A minibinder for bacterial formyltetrahydrofolate deformylase

The surface our binder covers on bacterial formyltetrahydrofolate deformylase is mostly a spread of beta strands, bordered by loops and a little helix. Nonpolar side chains lie here among hydroxyl groups and charges. The structures and binding effects we discuss all come from computation and may be mistaken.

Here is the target: MTRVVVTAFGPDRPGIVAAVTGALVERGANLADTAMTNLAGQFAMVLVVEVPEGEQADALEEALAARTAPLGLTVVVRPLPEGDDATTGPQTDGRSAWAVSVYGADRPGIVHQVSALLAQHGANVVDLTTRTVGSTGAPAYVMLLEVTLPADRDVEPLASDLRRLSADLDVEIHLRPDDADVL

And here is the starting binder, 64 residues long: QSRAFRKNRRFLRFFARVRDDYGEMTAKHYAEFLEEEFSEYAEYGFLSEEELAYLQRRLRKIMQ

Predicted structure:
């Protein structure tokens, strides 16, 4: 098995995931990982897929495109180099996981300013989700991020900078350990 | 467990840890955000009915 990354996007329609995953299963593929979103009636997803040896990325892309064209999707397939995601396995280097939340009025550049600050501290953004919410009253902007820090990194400088950014942008920002091993 | 379930469970744990730091409207908006996330993943088949029910039950418990 070799791995590819499948990216699919287009108008949101019933059956998108079934069409993409059905075509993958027909070609003996195994779904290793997925991320997806639906924004403003547009669907997007990224899949890490294990495929049989000899399956070419461009042939798979053509097959997926044919299967999904009636749904209006654009599909891209790229090879994933072997061994590049060793850091997604069991913890071996002690990286710490953290969650960051941002809440308040929508401000231009919030995502950029938060992500730039995280990068300055060596944080990797694993996932970022934003929504405008407010079913009863003034709408609010919500952002949740999952990040990782190097094992030897003191988090307090980042926490201090996030508090300053919170004041500068007049939004609530919280940083907490992402303790997923407490079940 | 799916990636979608693990992600949403982590967000629930985060929310549970910070719930008392939020004002009531802030917490309500975070709960609304999470419910929309659960529903979207379930709609696309990335959460089973059992996984969705678990996440929704945990969210209601945090909000009571």
């Amino acid at each position: 098995m070799t791995r590819v990354v499948v990216t699919a996007f287009g108008p949101d329609r019933p059956g998108i995931v079934a069409a993409v995953t059905g075509a993958l299963v027909e070609r003996g593929a195994n779904l290793a990982d997925t991320a997806m979103t639906n924004l403003a009636g547009q669907f997007a997803m990224v899949l890490v897929v294990e495929v049989p040896e000899g399956e070419q990325a461009d042939a798979l892309e053509e097959a997926l495109a044919a299967r999904t064209a009636p749904l209006g999707l654009t599909v891209v397939v790229r090879p994933l180099p072997e061994g590049d995601d060793a850091t997604t396995g069991p913890q071996t280097d002690g990286r710490s996981a953290w969650a960051v939340s941002v809440y308040g009025a929508d401000r231009p550049g919030i995502v950029h300013q938060v992500s730039a600050l995280l990068a300055q501290h060596g944080a990797n953004v694993v996932d970022l989700t934003t929504r405008t919410v407010g079913s009863t009253g003034a709408p609010a902007y919500v952002m949740l991020l999952e990040v990782t820090l190097p094992a030897d990194r003191d988090v307090e400088p980042l926490a201090s900078d996030l508090r300053r950014l919170s004041a500068d942008l007049d939004v609530e920002i919280h940083l907490r350990p992402d303790d997923a091993d407490v079940l | 467990q799916s990636r979608a379930f693990r992600k949403n469970r982590r967000f629930l744990r985060f929310f549970a840890r910070v719930r008392d730091d939020y004002g009531e409207m802030t917490a309500k908006h975070y709960a609304e955000f999470l419910e929309e996330e659960f529903s979207e993943y379930a709609e696309y088949g990335f959460l089973s009915e059992e996984e969705l029910a678990y996440l929704q039950r945990r969210l209601r418990k945090i909000m009571q």

The binder's first helix runs past target Asp33, Asp127, Leu144 and Arg176. Its second helix returns from target Tyr103, past Arg131, to Met36. We build each variant on the incumbent, the best design so far, and every replacement is in the binder.

Variant 1. We begin with R3Y/K28E. Binder Arg3, in the first helix, forms a salt bridge with target Asp33 and a hydrogen bond to the Thr34 backbone, while binder Lys28, in the second, has no lasting partner. Relative to the incumbent, the pair is likely neutral for binding. The new tyrosine lies along target Asp33, Thr34 and Ala35 and hydrogen-bonds to Asp127, and binder Arg6 picks up the bridge to Asp33. These contacts may offset what is lost. We keep the starting design.

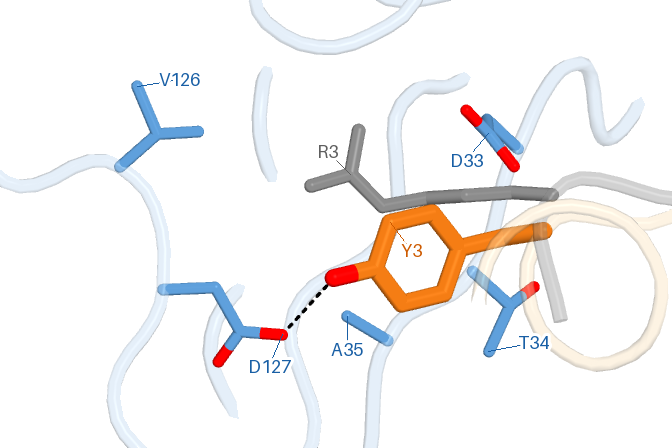
R3Y beside target Asp33, Thr34, Ala35 and Asp127, with the old side chain gray, the new one orange and target residues blue. Throughout, dashed lines are the polar contacts of just the one model drawn; some don't hold up in repeat predictions, and the text doesn't count them.

Variant 2. Next comes F11R/E40M. Binder Phe11, in the first helix, rests against target Leu144 and Glu146. Binder Glu40, in the second, touches target Met36 and Asn38 and pairs with Arg131. At first pass, the prediction is that this helps binding. The new arginine still reaches target Leu144 and adds a salt bridge to Asp127 and a hydrogen bond to Thr129, while the methionine sits against target Met36. Arginine plausibly suits this mixed patch, with a carbon chain for the leucine and a charge for the acid. The credit is shared, and both replacements enter the incumbent.

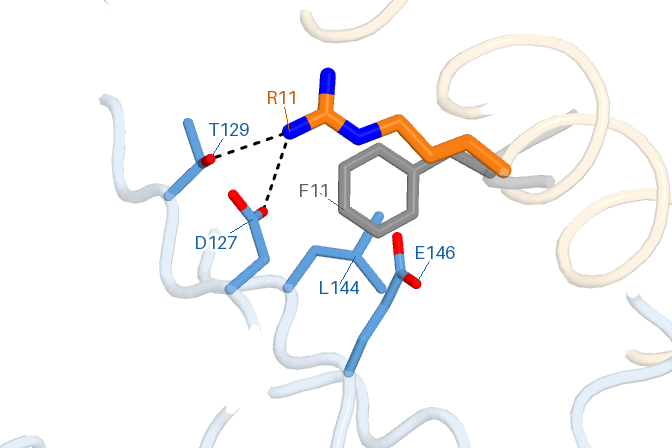
F11R with target Asp127, Thr129, Leu144 and Glu146.

Variant 3. K7R/R13L alters two first-helix residues: Lys7, which bridges to target Asp127, and Arg13, which only grazes target Asp179. Should we make these replacements, recognition of the target is expected to deteriorate sharply. No reliable bound arrangement emerges, so contacts cannot tell us why. A bulkier head at position 7, or one less positive charge near an acidic loop, could be responsible. We discard both.

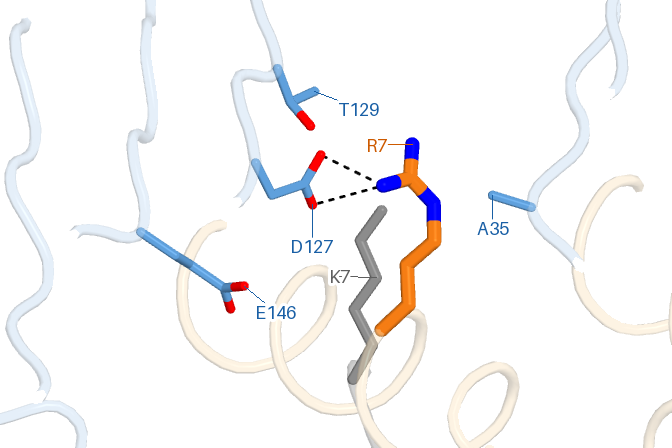
K7R near target Ala35, Asp127, Thr129 and Glu146.

Variant 4. Now take R17G/V18F/T26A/F33M. In the first helix, Arg17 binds target Asp179 and the Pro177 backbone, and Val18 touches only target Arg176. In the second, Thr26 meets target Tyr103 and Glu172, and Phe33 covers target Thr129, Arg131, Val142 and Leu144. By prediction, this variant should bind more tightly than the incumbent.

Binder Phe18 now spreads across target Ala99, Val100, Ser101, Leu144 and the stretch from His174 to Arg176. The backbone of binder Gly17 hydrogen-bonds to target Arg176, binder Ala26 keeps target Tyr103, and binder Met33 lies along target Thr129 to Arg131 and Val142. A ring filling space that valine left empty is an attractive explanation, but no replacement is isolated. All four go forward.

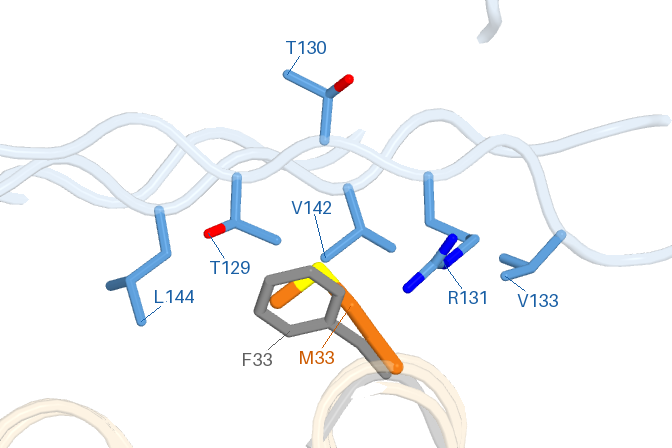
F33M with target Thr129, Thr130, Arg131, Val142 and Leu144.

Variant 5. R10Q/M33D changes first-helix Arg10, which pairs with target Glu146, and the methionine we just placed over target Thr129 and Val142. The predicted affinity probably sinks far below the incumbent's. The model cannot settle on a complex. Aspartate is short and costly to strip of water, so it may be a poor cover for these strands, though the lost salt bridge could contribute. The incumbent stays.

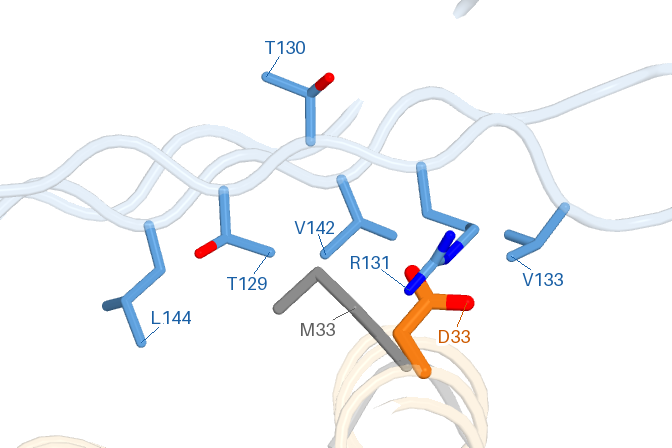
M33D, laid onto the earlier design's pose, near target Thr129, Thr130, Arg131 and Val142.

Variant 6. In K7N/E36D, we replace Lys7, the partner of target Asp127, and second-helix Glu36, the partner of target Arg131. The pair is likely to leave binding about where the incumbent has it. The shorter acid keeps its salt bridge, while the asparagine merely brushes target Asp33 and Thr34. The lysine's bridge thus looks dispensable, perhaps because binder Arg11 also serves target Asp127, and losing it would not by itself explain variant 3. Neither replacement is kept.

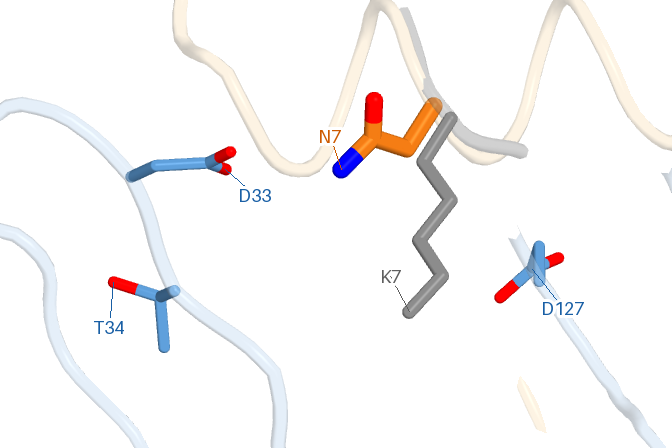
K7N with target Asp33, Thr34 and Asp127.

Variant 7. Consider R19K/Y22L. First-helix Arg19 makes no regular contact with the target. Tyr22, in the loop between the first two helices, hydrogen-bonds to target Ser101 and nestles against Tyr103, Glu172 and His174. A quick look at the prediction suggests that this hurts binding badly. The lysine has no partner either, and the leucine only skims target Glu172 and His174. Losing the tyrosine's reach and hydroxyl is the likelier cause, and we stay with the incumbent.

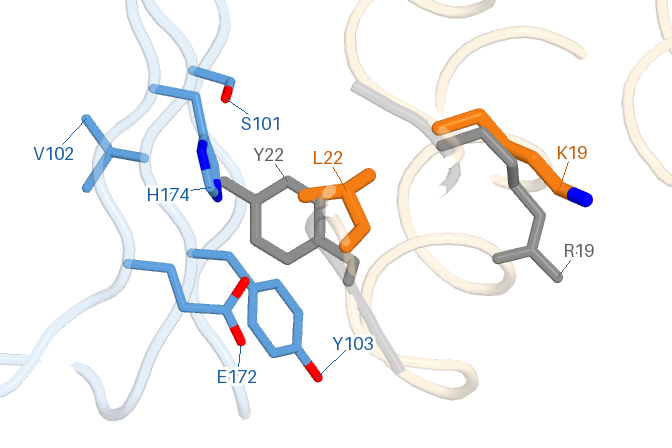
Y22L and R19K, with target Ser101, Tyr103, Glu172 and His174.

Variant 8. D21T/M33T/E37Q/F46M ranges across the interface. First-helix Asp21 pairs with target Arg176, and second-helix Glu37 with target Arg131. Binder Met33 covers target Thr129 and Val142, and Phe46, in the loop after the second helix, touches target Val17, Thr34 and Met36. If all four are made, modelled recognition falls off steeply. There is no trustworthy complex to inspect. Removing two salt bridges and shortening position 33 might each matter, and we cannot divide the blame. We set the variant aside.

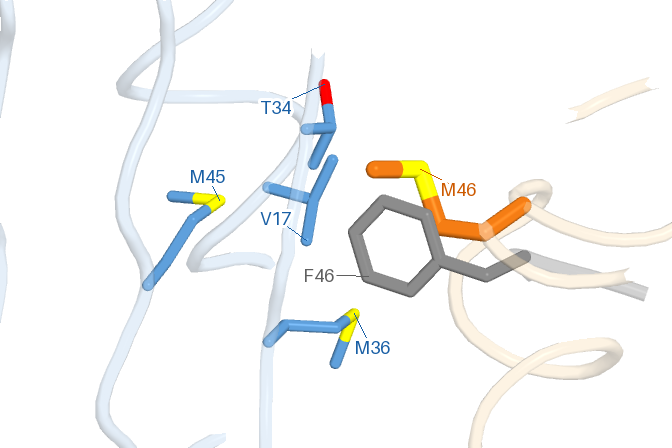
F46M near target Val17, Thr34, Met36 and Met45.

Variant 9. R11K/M25Q revisits Arg11, which engages target Asp127, Thr129 and Leu144, along with second-helix Met25, which just reaches target Tyr103. This variant should, by computation, bind about as well as the incumbent. The lysine keeps the polar contacts and adds a bridge to target Glu146, though it gives up Leu144. The glutamine stays as marginal as the methionine. Either long, positive side chain seems to serve at position 11, and the incumbent is unchanged.

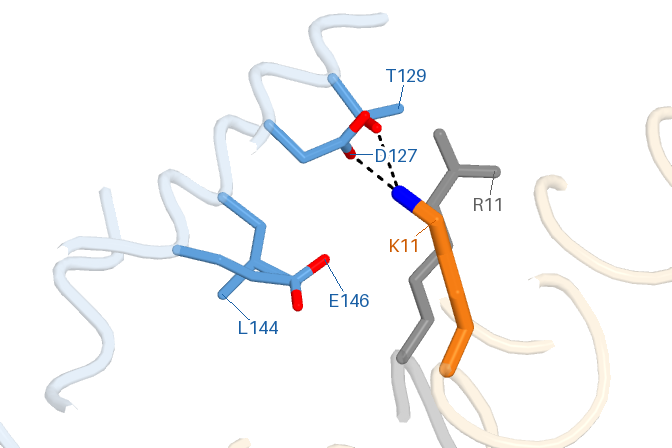
R11K with target Asp127, Thr129, Leu144 and Glu146.

Variant 10. We turn to E43R/F46M. Binder Glu43, late in the second helix, has no consistent partner, and binder Phe46 lies against target Val17, Thr34 and Met36. Here the computed affinity probably rises above the incumbent's. Yet the arginine finds no steady partner in this model, and the methionine retains only target Thr34, so the contacts do not explain the gain. A more favorable charge near target Asp12 is one guess. Both replacements go forward, and F46M alone now looks an unlikely cause of the loss in variant 8.

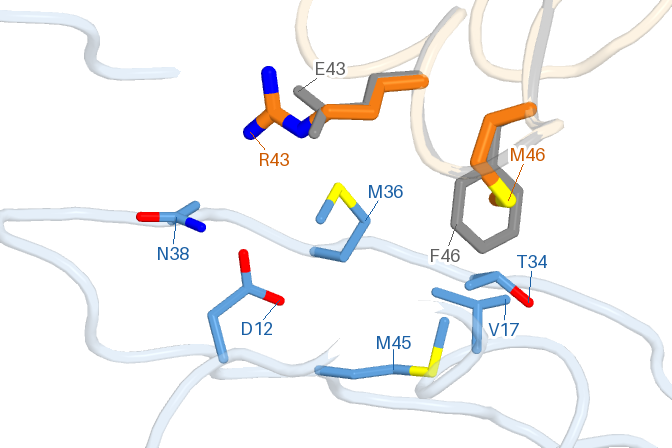
F46M and E43R, with target Asp12, Val17, Thr34, Met36 and Asn38.

Variant 11. R13N/F18W/M25Y/A26T touches both helices. Binder Arg13 now pairs with target Asp178, and binder Phe18 fills the patch between target Ala99 and Arg176. Binder Met25 and Ala26 sit by target Tyr103. The set is likely to be strongly detrimental to binding. The asparagine loses the salt bridge, and the tryptophan misses target His174. The new tyrosine and threonine stay near target Tyr103, but binder Tyr22 and Tyr30 both lose contact with it. Larger side chains may be nudging their neighbors out of place. None is retained.

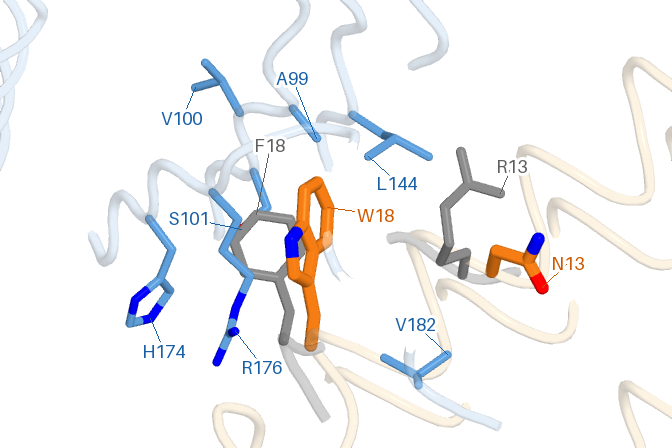
F18W and R13N, with target Ala99, Ser101, Leu144, His174, Arg176 and Val182.

Variant 12. With R10V/H29Y, we replace Arg10, still bridging to target Glu146, and second-helix His29, which hydrogen-bonds to target Tyr103 and touches Val133. On a quick reading of the prediction, this seems to help binding. The valine hardly meets target Glu146, while the tyrosine lies against target Tyr103, Val133 and Gly134. Binder Phe14 also gains contact with target Leu145. Broader ring contact may outweigh the lost polar bonds, and the pair joins the incumbent. Since Arg10 can go, suspicion in variant 5 shifts further toward M33D.

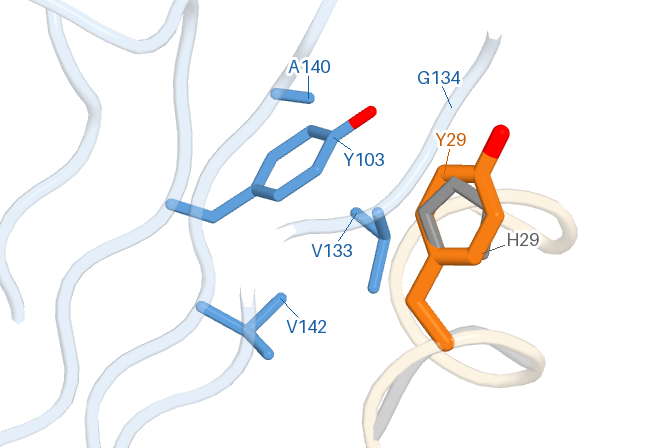
H29Y with target Tyr103, Val133, Gly134, Ala140 and Val142.

Variant 13. Next is F14K/D21Y/Y30F/E36W. First-helix Phe14 rests on target Ala99, Leu144 to Glu146, and Asp178. Second-helix Tyr30 hydrogen-bonds to the backbone of target Val102 and Met143. Binder Asp21 and Glu36 pair with target Arg176 and Arg131, respectively. Make these replacements, and recognition is predicted to worsen greatly. No dependable binding mode appears. A ring, a hydroxyl and two acids disappear together, and any of those losses could matter. We keep the incumbent.

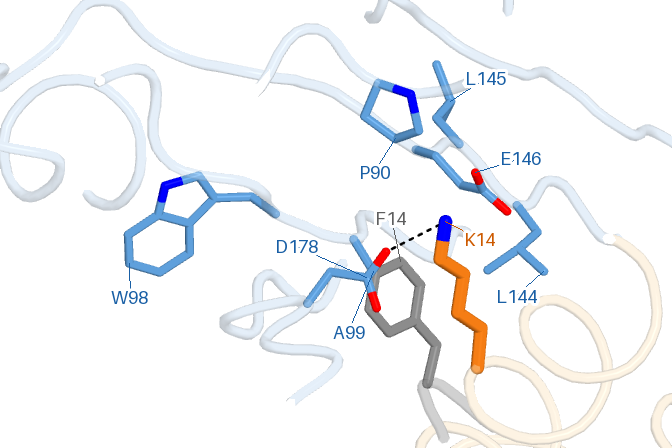
F14K near target Ala99, Leu144, Leu145, Glu146 and Asp178.

Variant 14. R3Y/D21Y takes Arg3 from its partner, target Asp33, and Asp21 from its place against target His174 and Arg176. The model says this variant should bind far less tightly than the incumbent, and it cannot place the binder with any certainty. R3Y was tolerated in variant 1, albeit in an earlier background, so D21Y is the stronger suspect. A bulky neutral ring cannot supply the charge that pairs with an arginine. Both replacements are dropped.

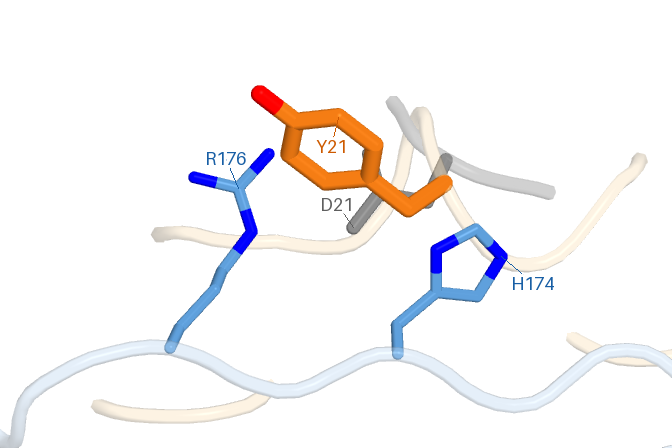
D21Y, laid onto the earlier design's pose, beside target His174 and Arg176.

Variant 15. M25Q/Y30M changes Met25, at the fringe of target Tyr103, and Tyr30, which lies on target Val142 and Met143 and makes those backbone hydrogen bonds. Predicted affinity probably drops well below the incumbent's. The glutamine has no steady contact, and the methionine keeps only target Val142. M25Q was part of the neutral variant 9, so we suspect Y30M, which removes both the ring and the hydroxyl that can reach the target's backbone. The incumbent holds.

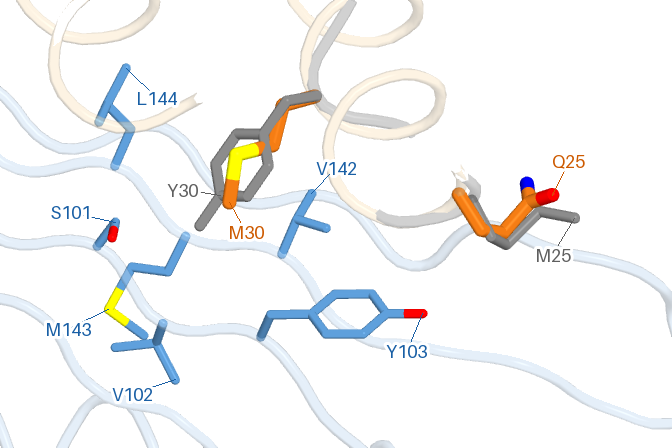
Y30M and M25Q, with target Ser101, Val102, Tyr103, Val142 and Met143.

Variant 16. E32I/Y44L lies in the second helix. Binder Glu32 has no persistent contact, whereas binder Tyr44 hydrogen-bonds to target Asp12 and Asn38 and fits against Ile16, Val17, Met36 and Phe43. Against the incumbent, the pair is likely very harmful to binding. The complex becomes too uncertain to read. Leucine can neither make those hydrogen bonds nor reach as far, which points to Y44L without isolating it. We keep neither.

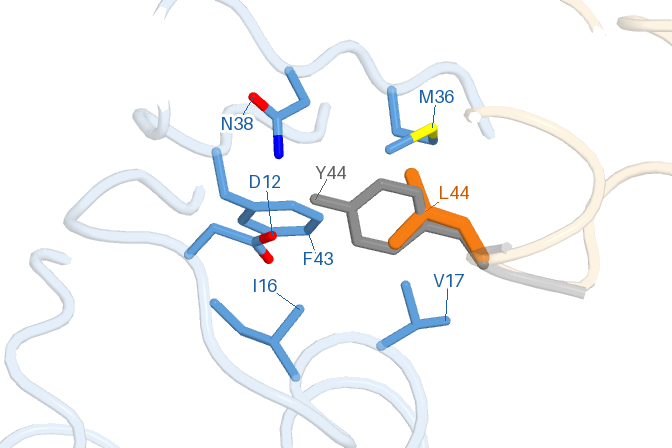
Y44L, laid onto the earlier design's pose, among target Asp12, Ile16, Val17, Met36, Asn38 and Phe43.

The best design overall is therefore variant 12, carrying R10V/F11R/R17G/V18F/T26A/H29Y/F33M/E40M/E43R/F46M. It is predicted to bind far better than the start, with a confidently modelled interface in which binder Arg43 does pair with target Asp12.

Its sequence is: QSRAFRKNRVRLRFFAGFRDDYGEMAAKYYAEMLEEEFSMYARYGMLSEEELAYLQRRLRKIMQ

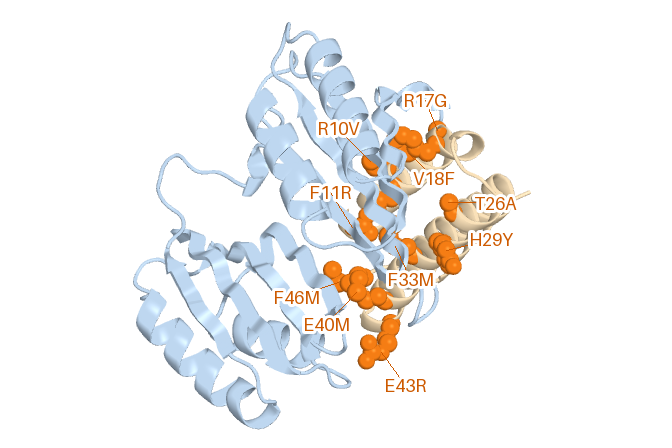
The whole final complex, with the target pale blue, the binder pale orange and side chains that differ from the start as orange spheres.

So what does this target want? Remembering that the replacements always came in groups, we can say that the predictions favor aromatic rings spread over its strands. Binder Phe14 and Phe18 cover the patch around target Ala99 and Leu144, and binder Tyr29 meets target Tyr103 and Val133. At binder positions 22, 30 and 44 they favor tyrosine, whose ring packs while its hydroxyl can bond to the target: at Ser101, at the Val102 and Met143 backbone, and at Asp12 and Asn38, respectively.

Around those rings, the predictions favor matched charges. That means arginine or lysine at binder position 11 for target Asp127, arginine at 13 for target Asp178, aspartate at 21 for target Arg176, and either acid at 36 for target Arg131. Binder position 33 appears to want a sizeable nonpolar side chain, such as methionine, while positions 3, 10 and 25 look more forgiving.

The predictions argue against trading those three tyrosines for aliphatic residues, putting a short polar residue at 33, or removing the acid at 21. They also advise caution about adding bulk at 18 and 26 together.